# Designing a nanobody against TusB

The target is protein TusB from Cronobacter sakazakii.

Target sequence: MLYTLSRSPWQVDIHALLRLVRSGDDILLMQNGVVAALHDSRYVAVLLASPARVVALENDVEARGLVAQISSSIDTISYTEFVNLTVKHASQMAW

Starting nanobody, with each chain numbered sequentially: EVQLVESGGGLVKPGGSLRLSCAASGFTLSDYIMAWFRQAPGKEREFVSAIFQDGSTNYARSVKGRFTISRDNAKNSLYLQMNSLRAEDTAVYYCAAIETYGTPGRVDPEIYWGQGTLVTVSS

This is the structural model for those sequences.
């Protein structure tokens, strides 16, 4: 499953997301959701402890001026790589 | 009160092994996602390993195959067996407990951190 997080992390039920994700899933942080990847945030620690791989959309990080603040444990991906994630997974869910 | 106390850190040569322990009090360890993180000097805290409530595990790519996370529910303790240690494994290692069910009135997950135990891998 591809999970897309497009809202700020305090506006979504992170507890429910953690209960649903399984190994082999991807979590994509996009739009305002990239704030969850800030290196000092409690949200990045929670997401990294999940069985899913966590990535952030590079364009959305750059548009918000956050490049220097993103956790080094979170890969940023291009729009092309995002398209590849949508092909990799049979389904996706907006969180 | 939730408390996590790490122990077992020390100085070890490359290729060596250490076993870290984390004693938990104030909660039942198997009700949480339990994890190890580490922080090298001048670097951000990074994920090492987690064990989920159902006993399944996850590892950072850099430690997979060398480190093993485990827990002993009877002793309410979390462990990290570290084998084939490398200089880049030098860091303060932190035990963490992560809530997966919200408390009424709270929307953010709580994370409880220990104070850390230092592991130095040096010739």
């Amino acid at each position: 499953m591809l999970y897309t997080l497009s809202r700020s992390p305090w506006q979504v039920d992170i507890h429910a997301l953690l209960r649903l994700v399984r190994s082999g899933d991807d979590i994509l942080l996009m739009q305002n959701g990239v704030v969850a990847a800030l290196h000092d945030s409690r949200y990045v620690a929670v997401l990294l402890a999940s069985p899913a791989r966590v990535v952030a959309l590079e364009n959305d990080v750059e548009a918000r001026g956050l490049v220097a603040q993103i956790s080094s444990s979170i890969d940023t991906i291009s729009y092309t790589e995002f398209v590849n994630l949508t092909v990799k997974h049979a389904s996706q869910m907006a969180w | 009160e939730v408390q996590l106390v790490e122990s077992g850190g020390g100085l070890v040569k490359p290729g060596g092994s250490l076993r870290l322990s984390c004693a938990a009090s104030g909660f039942t360890l198997s009700d949480y996602i339990m994890a190890w993180f580490r922080q090298a000097p001048g670097k951000e805290r990074e994920f090492v390993s987690a064990i989920f409530q159902d006993g399944s595990t996850n590892y950072a790519r850099s430690v997979k195959g060398r480190f093993t996370i485990s827990r002993d529910n009877a002793k309410n303790s979390l462990y990290l067996q570290m084998n084939s240690l490398r200089a880049e494994d030098t860091a303060v290692y932190y035990c963490a407990a992560i809530e997966t069910y919200g408390t009424p009135g709270r929307v953010d997950p709580e994370i409880y951190w220990g104070q850390g135990t230092l592991v130095t891998v040096s010739s």

All structures and shifts in binding described here are predictions, not measurements.

## The CDR3 and CDR2 loops

Problem 1. The binder's CDR3 takes E to W at position 99 and Y to Q at position 101. Tag its predicted binding: better, worse or tie.

Solution. Tie, so the starting design remains the parent sequence, on which the next round builds. That design has no reliable placement on TusB. In the variant, W99 only grazes target H15, and Q101 only grazes target R19.

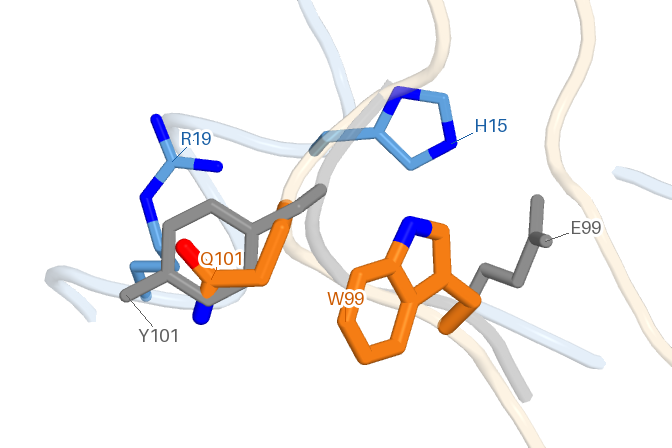
E to W at position 99 and Y to Q at position 101 near target H15 and R19, with old side chains gray, new ones orange and target residues blue. Dashes in these pictures mark polar contacts in a single prediction; some don't hold up in repeat predictions, and the text doesn't count them.

Problem 2. With Y to H at position 101 and P to T at position 109, is predicted binding better, worse or the same?

Solution. Worse, and both changes are dropped. Neither this variant nor the parent sequence docks convincingly, so contacts cannot explain the difference.

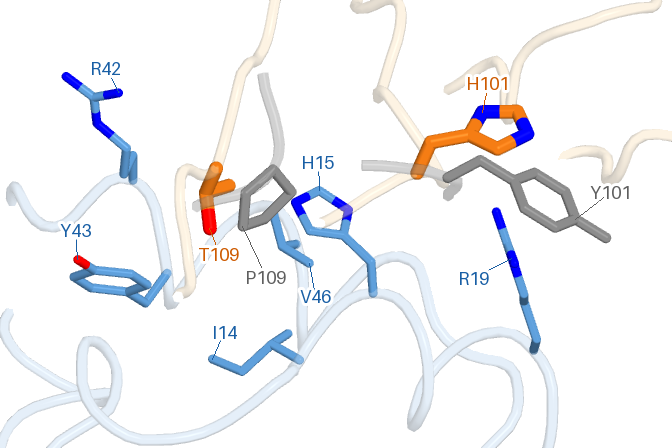
Y to H at position 101 and P to T at position 109, with target H15, R19, R42 and Y43.

Problem 3. Do F to Q at position 52, Y to E at position 101 and V to T at position 107 make a better binder?

Solution. Yes, a far better one by prediction, and it becomes the parent sequence. The binder now has a defined placement. Q52 in CDR2 hydrogen-bonds to the backbone of target A49 and rests against target P51. In CDR3, E101 brushes target H15 and R19, and T107 brushes target W10 and V12. The three changes arrive together, so none earns the credit alone.

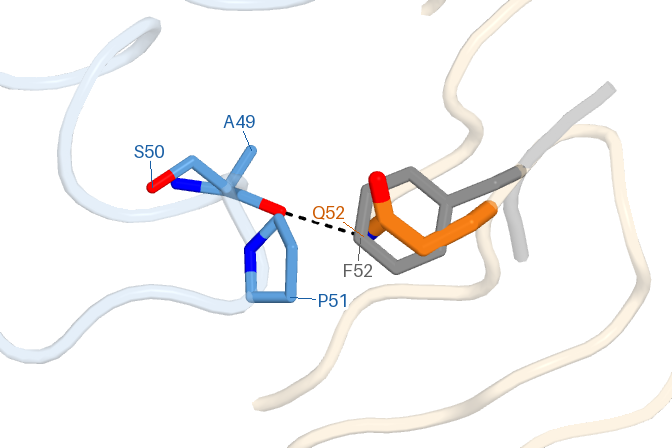
F to Q at position 52, beside target A49, S50 and P51.

Problem 4. Which better describes the variant with N to K at position 58: stronger or weaker than the parent sequence?

Solution. Stronger, the model predicts, and K58 is carried forward. In CDR2, N58 hydrogen-bonds only to the backbone of target S50. K58 bonds to the backbones of target L48, S50 and A52 and lies against target P51. Carbonyls at the end of a helix often lack partners, which probably suits lysine's long reach and positive tip.

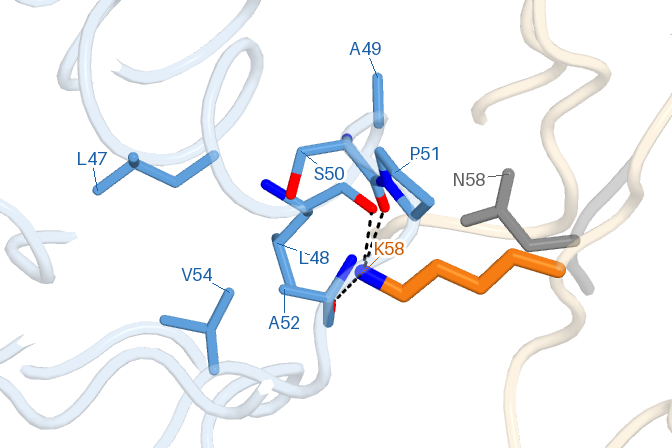
N to K at position 58, with target L48, S50, P51 and A52.

Problem 5. Could G to Y at position 105 and D to H at position 108 give the binder a tighter hold?

Solution. No, the predicted hold stays similar, and neither is kept. Position 105 makes no lasting contact either way. H108 gives up the aspartate's salt bridge to target R42 and hydrogen bond to target Y43, but its backbone bonds to target H15, as do those of binder T100 and G102. The gains may offset the losses.

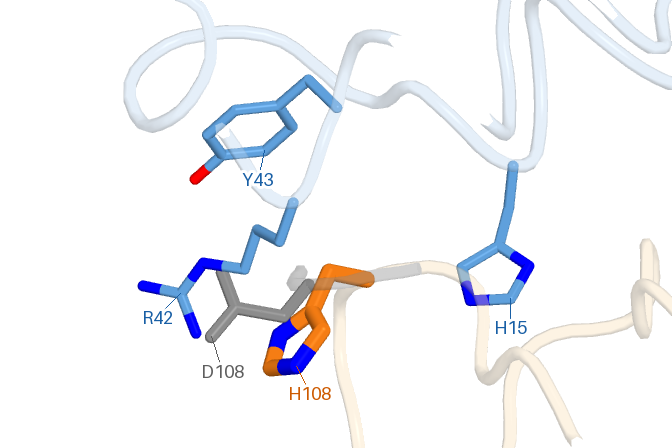
D to H at position 108, with target H15, R42 and Y43.

Problem 6. If the parent sequence acquires K to Y at position 58, which way does binding move?

Solution. Steeply downward in the prediction, so K58 stays. Tyrosine lies against target S23 and P51 but makes none of lysine's hydrogen bonds to the target backbone. This spot appears to need a flexible hydrogen-bond donor more than an aromatic surface.

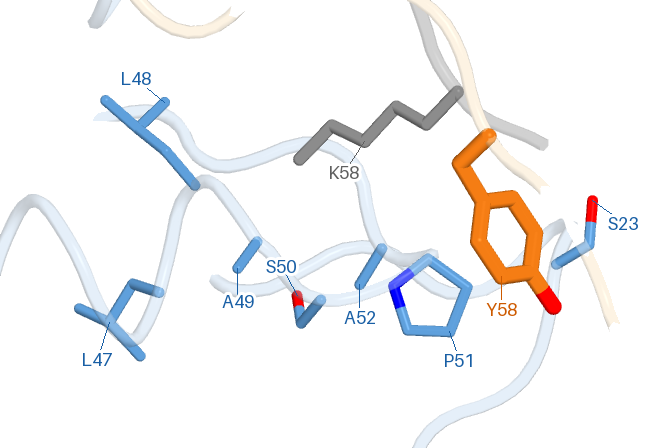
K to Y at position 58, with target S23, L48, S50, P51 and A52.

## CDR3 and its neighbors against the target's helices

Problem 7. Tag the variant with A to L at position 50, D to K at position 108 and I to Y at position 111: better, worse or tie.

Solution. Far worse by prediction, and all three are discarded. The binder no longer settles reliably on TusB. In the parent sequence, A50 contacts target A49, I111 contacts target V46, and D108 pairs with target R42. Crowding by the larger side chains and repulsion from target R42 are both plausible, but this round cannot separate them.

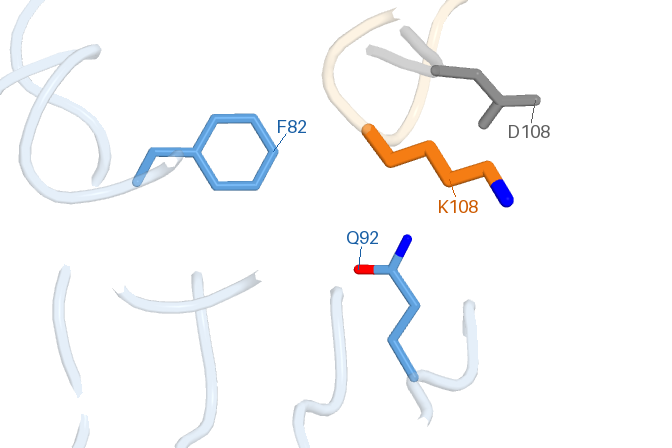
D to K at position 108, with the old binder laid onto the new pose and target F82 and Q92 drawn.

Problem 8. With T to I at position 100 and D to L at position 108, is predicted binding better, worse or the same?

Solution. Slightly better, and both join the parent sequence. L108 trades the aspartate's polar bonds for packing against target I14, R42, Y43 and V46, a largely nonpolar patch. Next door, binder T107 gains backbone-to-backbone hydrogen bonds with target I14 and H15. Where T100 touches target L18 and bonds through its backbone to target R19, I100 touches target R19 and bonds through its backbone to target H15. Either change could be responsible on this evidence.

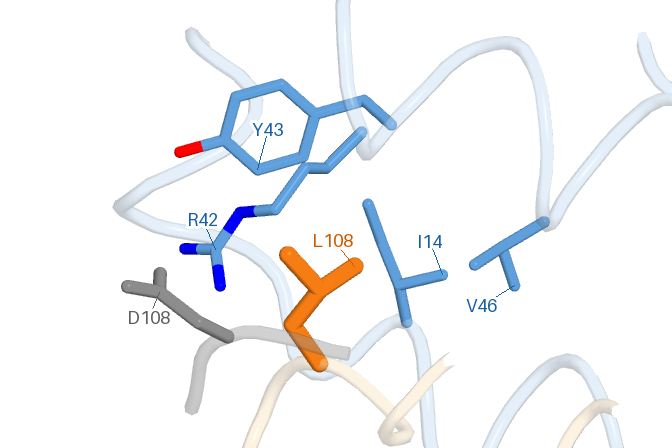
D to L at position 108, among target I14, R42, Y43 and V46.

Problem 9. Do I to V at position 33, Q to F at position 52 and P to L at position 109 make a better binder?

Solution. No, the model predicts a far worse one, and none is kept. In CDR1, the shorter V33 keeps target A49 but loses target L18. F52 covers target A49, S50 and P51 without glutamine's hydrogen bond. L109 retains proline's contacts with target H15 and V46 and adds target I14 and R42, but it too loses target L18. Uncovering that leucine, or loosening a loop that proline stiffens, may explain the drop.

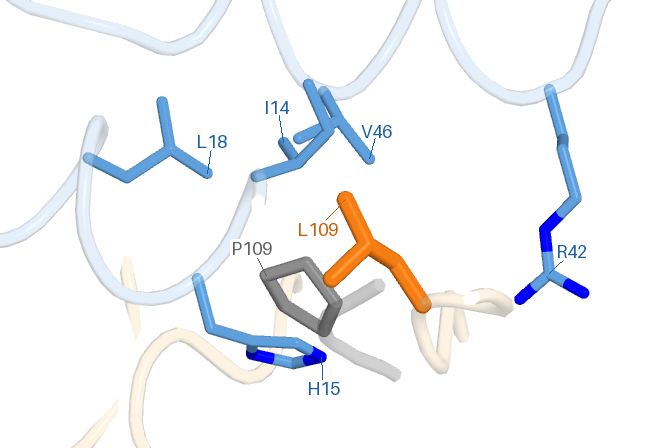
P to L at position 109, with target I14, H15, L18, R42 and V46.

Problem 10. Is the variant with Q to R at position 52, K to N at position 58 and T to N at position 107 stronger or weaker?

Solution. Far weaker, as computed, so the parent sequence stands. R52 loses the bond to target A49 and brings positive charge near target R22. N58 still bonds to target L48 and S50 but loses target A52 and P51, reversing the helpful change of round 4. N107 keeps the backbone pairing with target I14 and H15 and adds bonds to target W10 and V12. The CDR2 changes therefore look the likelier causes.

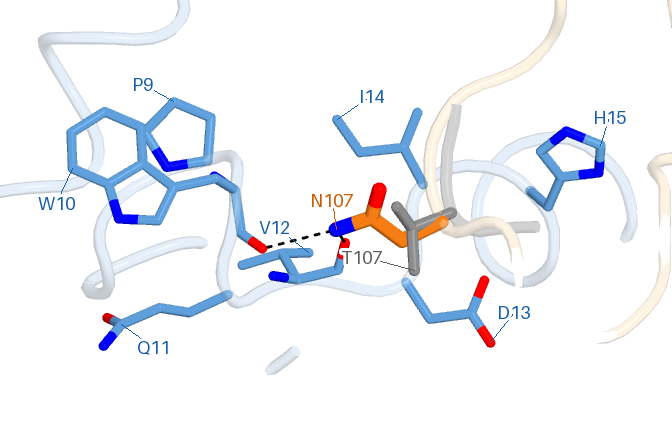
T to N at position 107, with target W10, V12, I14 and H15.

Problem 11. Could I to T at position 100, on its own, tighten the hold?

Solution. No, the modelled hold stays similar, and I100 remains. T100 only skims target H15, L18 and R19, while the backbone of binder E101 takes over the bond to target H15. Isoleucine here seems to contribute little to the gain in round 8.

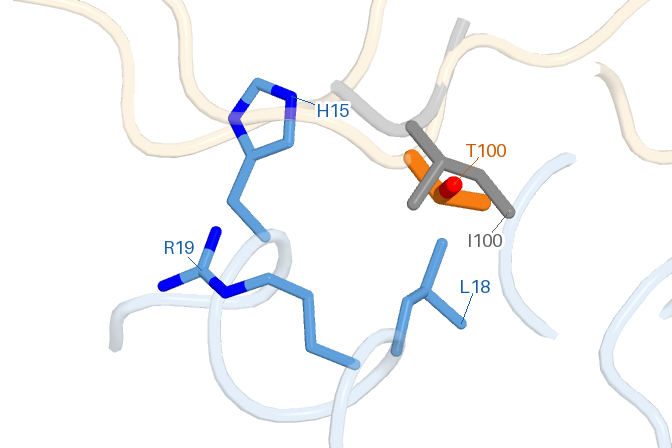
I to T at position 100, beside target H15, L18 and R19.

Problem 12. Suppose the parent sequence acquires L to D at position 108. Which way does binding move?

Solution. Slightly downward by prediction, so L108 stays. Aspartate recovers the salt bridge to target R42 and the hydrogen bond to target Y43, but loses contact with target I14 and V46. Binder T107 also loses its backbone bond to target I14. Together with round 11, this credits leucine for the small gain in round 8, probably because filling the nonpolar patch is worth a little more than pairing charges.

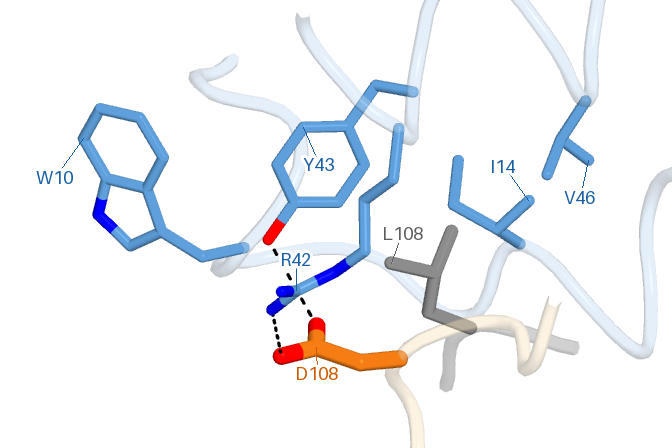
L to D at position 108, with target I14, R42, Y43 and V46.

## CDR2 at the helix end, and the flanks of CDR3

Problem 13. Tag the variant with K to R at position 58, R to S at position 106 and I to V at position 111: better, worse or tie.

Solution. A predicted tie, leaving the parent sequence unchanged. R58, another long positive donor, keeps the bonds to target L48 and S50 and the contact with target P51, though it misses target A52. Position 106 bonds to target H15 through its backbone, which serine also does. Position 111 shifts from grazing target A45 to grazing target V46.

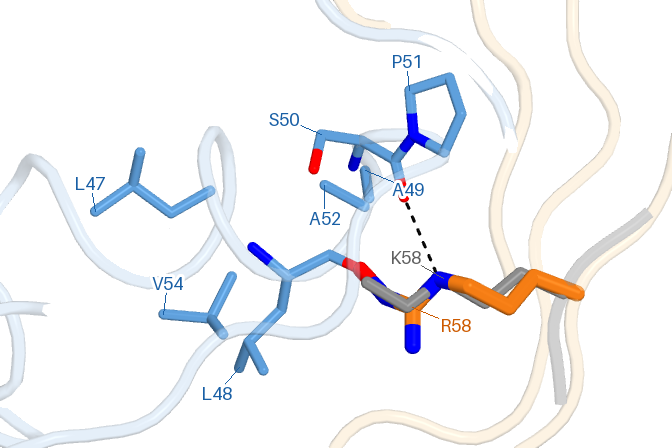
K to R at position 58, with target L48, S50, P51 and A52.

Problem 14. With I to T at position 100 and I to V at position 111, is predicted binding better, worse or the same?

Solution. The same, and neither is adopted. T100 rests on target L18 instead of R19, and binder E101 again supplies the backbone bond to target H15. V111, like the isoleucine it replaces, hardly reaches the target. Both positions seem to tolerate a smaller side chain.

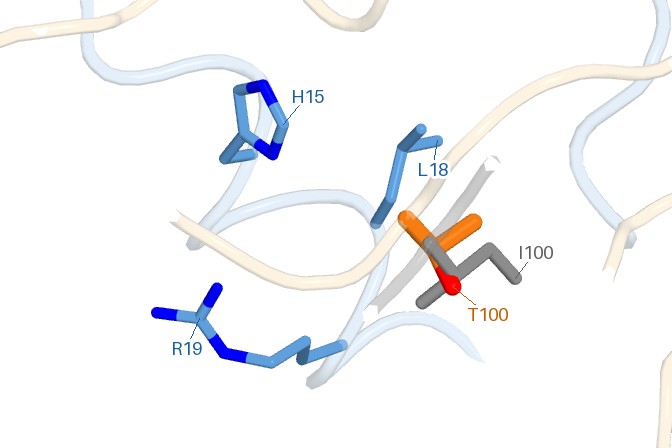
I to T at position 100, with target H15, L18 and R19.

Problem 15. Do Q to F at position 52 and I to T at position 100 make a better binder?

Solution. No, it is predicted to be no different, and the parent sequence stands. T100 keeps the backbone bond to target H15. F52 loses the hydrogen bond to target A49 but spreads across target A49, S50 and P51, which may compensate. Since phenylalanine is tolerated here, the drop in round 9 more likely involves position 33 or 109, and glutamine cannot be assumed to explain round 3.

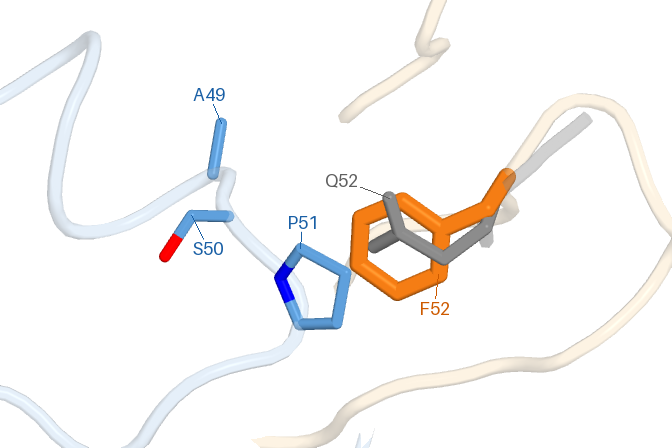
Q to F at position 52, beside target A49, S50 and P51.

Problem 16. Which better describes the variant with T to S at position 107: a stronger binder or a weaker one?

Solution. Neither; its computed binding is equivalent, and T107 stays. Serine merely brushes target H15, giving up threonine's packing on target D13 and backbone pairing with target I14 and H15. Meanwhile, binder T103 gains a backbone bond to target H15, and binder I98 reaches target V46. The contacts do not fully explain why the losses cost so little.

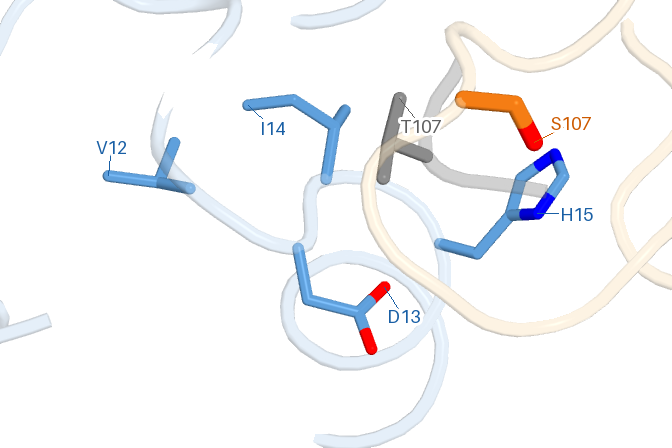
T to S at position 107, with target V12, D13, I14 and H15.

Problem 17. Could Q to R at position 52, on its own, give a tighter hold?

Solution. No, a looser hold is predicted, and the change is dropped. Arginine still touches target P51, but it forfeits the bond to target A49 and sits close to target R22. Repulsion between the positive charges is a likely contributor, here and in round 10.

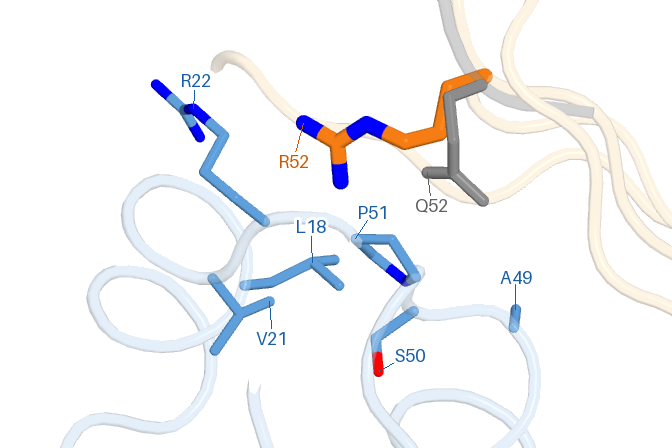
Q to R at position 52, with target R22, A49 and P51.

Problem 18. If the parent sequence acquires Q to L at position 52, which way does binding move?

Solution. Downward, the model expects, so Q52 stays. Leucine keeps only the contact with target P51. It offers neither glutamine's hydrogen bond to target A49 nor phenylalanine's broader packing, which suggests that this position needs one or the other.

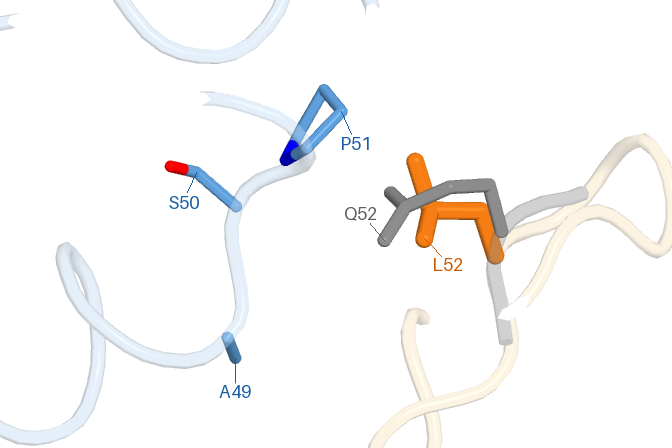
Q to L at position 52, beside target A49, S50 and P51.

## The whole interface

The best design overall is the parent sequence from round 8, predicted to bind far better than the start. It carries F to Q at position 52, N to K at position 58, T to I at position 100, Y to E at position 101, V to T at position 107 and D to L at position 108.

Final sequence: EVQLVESGGGLVKPGGSLRLSCAASGFTLSDYIMAWFRQAPGKEREFVSAIQQDGSTKYARSVKGRFTISRDNAKNSLYLQMNSLRAEDTAVYYCAAIEIEGTPGRTLPEIYWGQGTLVTVSS

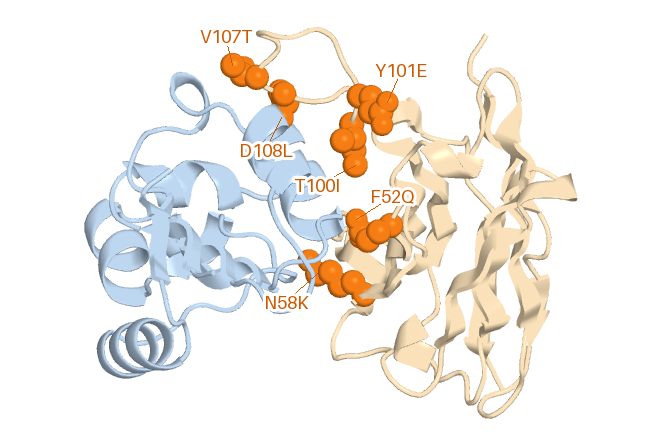
The final complex, with the target pale blue, the binder pale orange and side chains that differ from the start as orange spheres.

At the helix end spanning target L48 to A52, the predictions favor a long, positive hydrogen-bond donor at binder position 58: lysine, or apparently arginine. At position 52 they favor glutamine for its bond to the target backbone, with phenylalanine a plausible alternative.

Across the target's helices, they favor nonpolar packing. Leucine at position 108 has a slight edge over aspartate against target I14, R42, Y43 and V46, while binder I33 and P109 cover target L18, and binder A50 and I98 meet target A49. CDR3 holds target H15 largely through backbone bonds, and positions 100, 106, 107 and 111 accept the smaller side chains tried. The binder's framework adds untested contacts through F37, E44, F47, W113 and R61, the last forming a salt bridge with target D75.

The predictions argue against tyrosine at position 58, and against leucine or arginine at position 52. With less certainty, because these changes come only in groups, they also discourage shortening I33, replacing P109, putting lysine at position 108, and adding bulk at positions 50 and 111.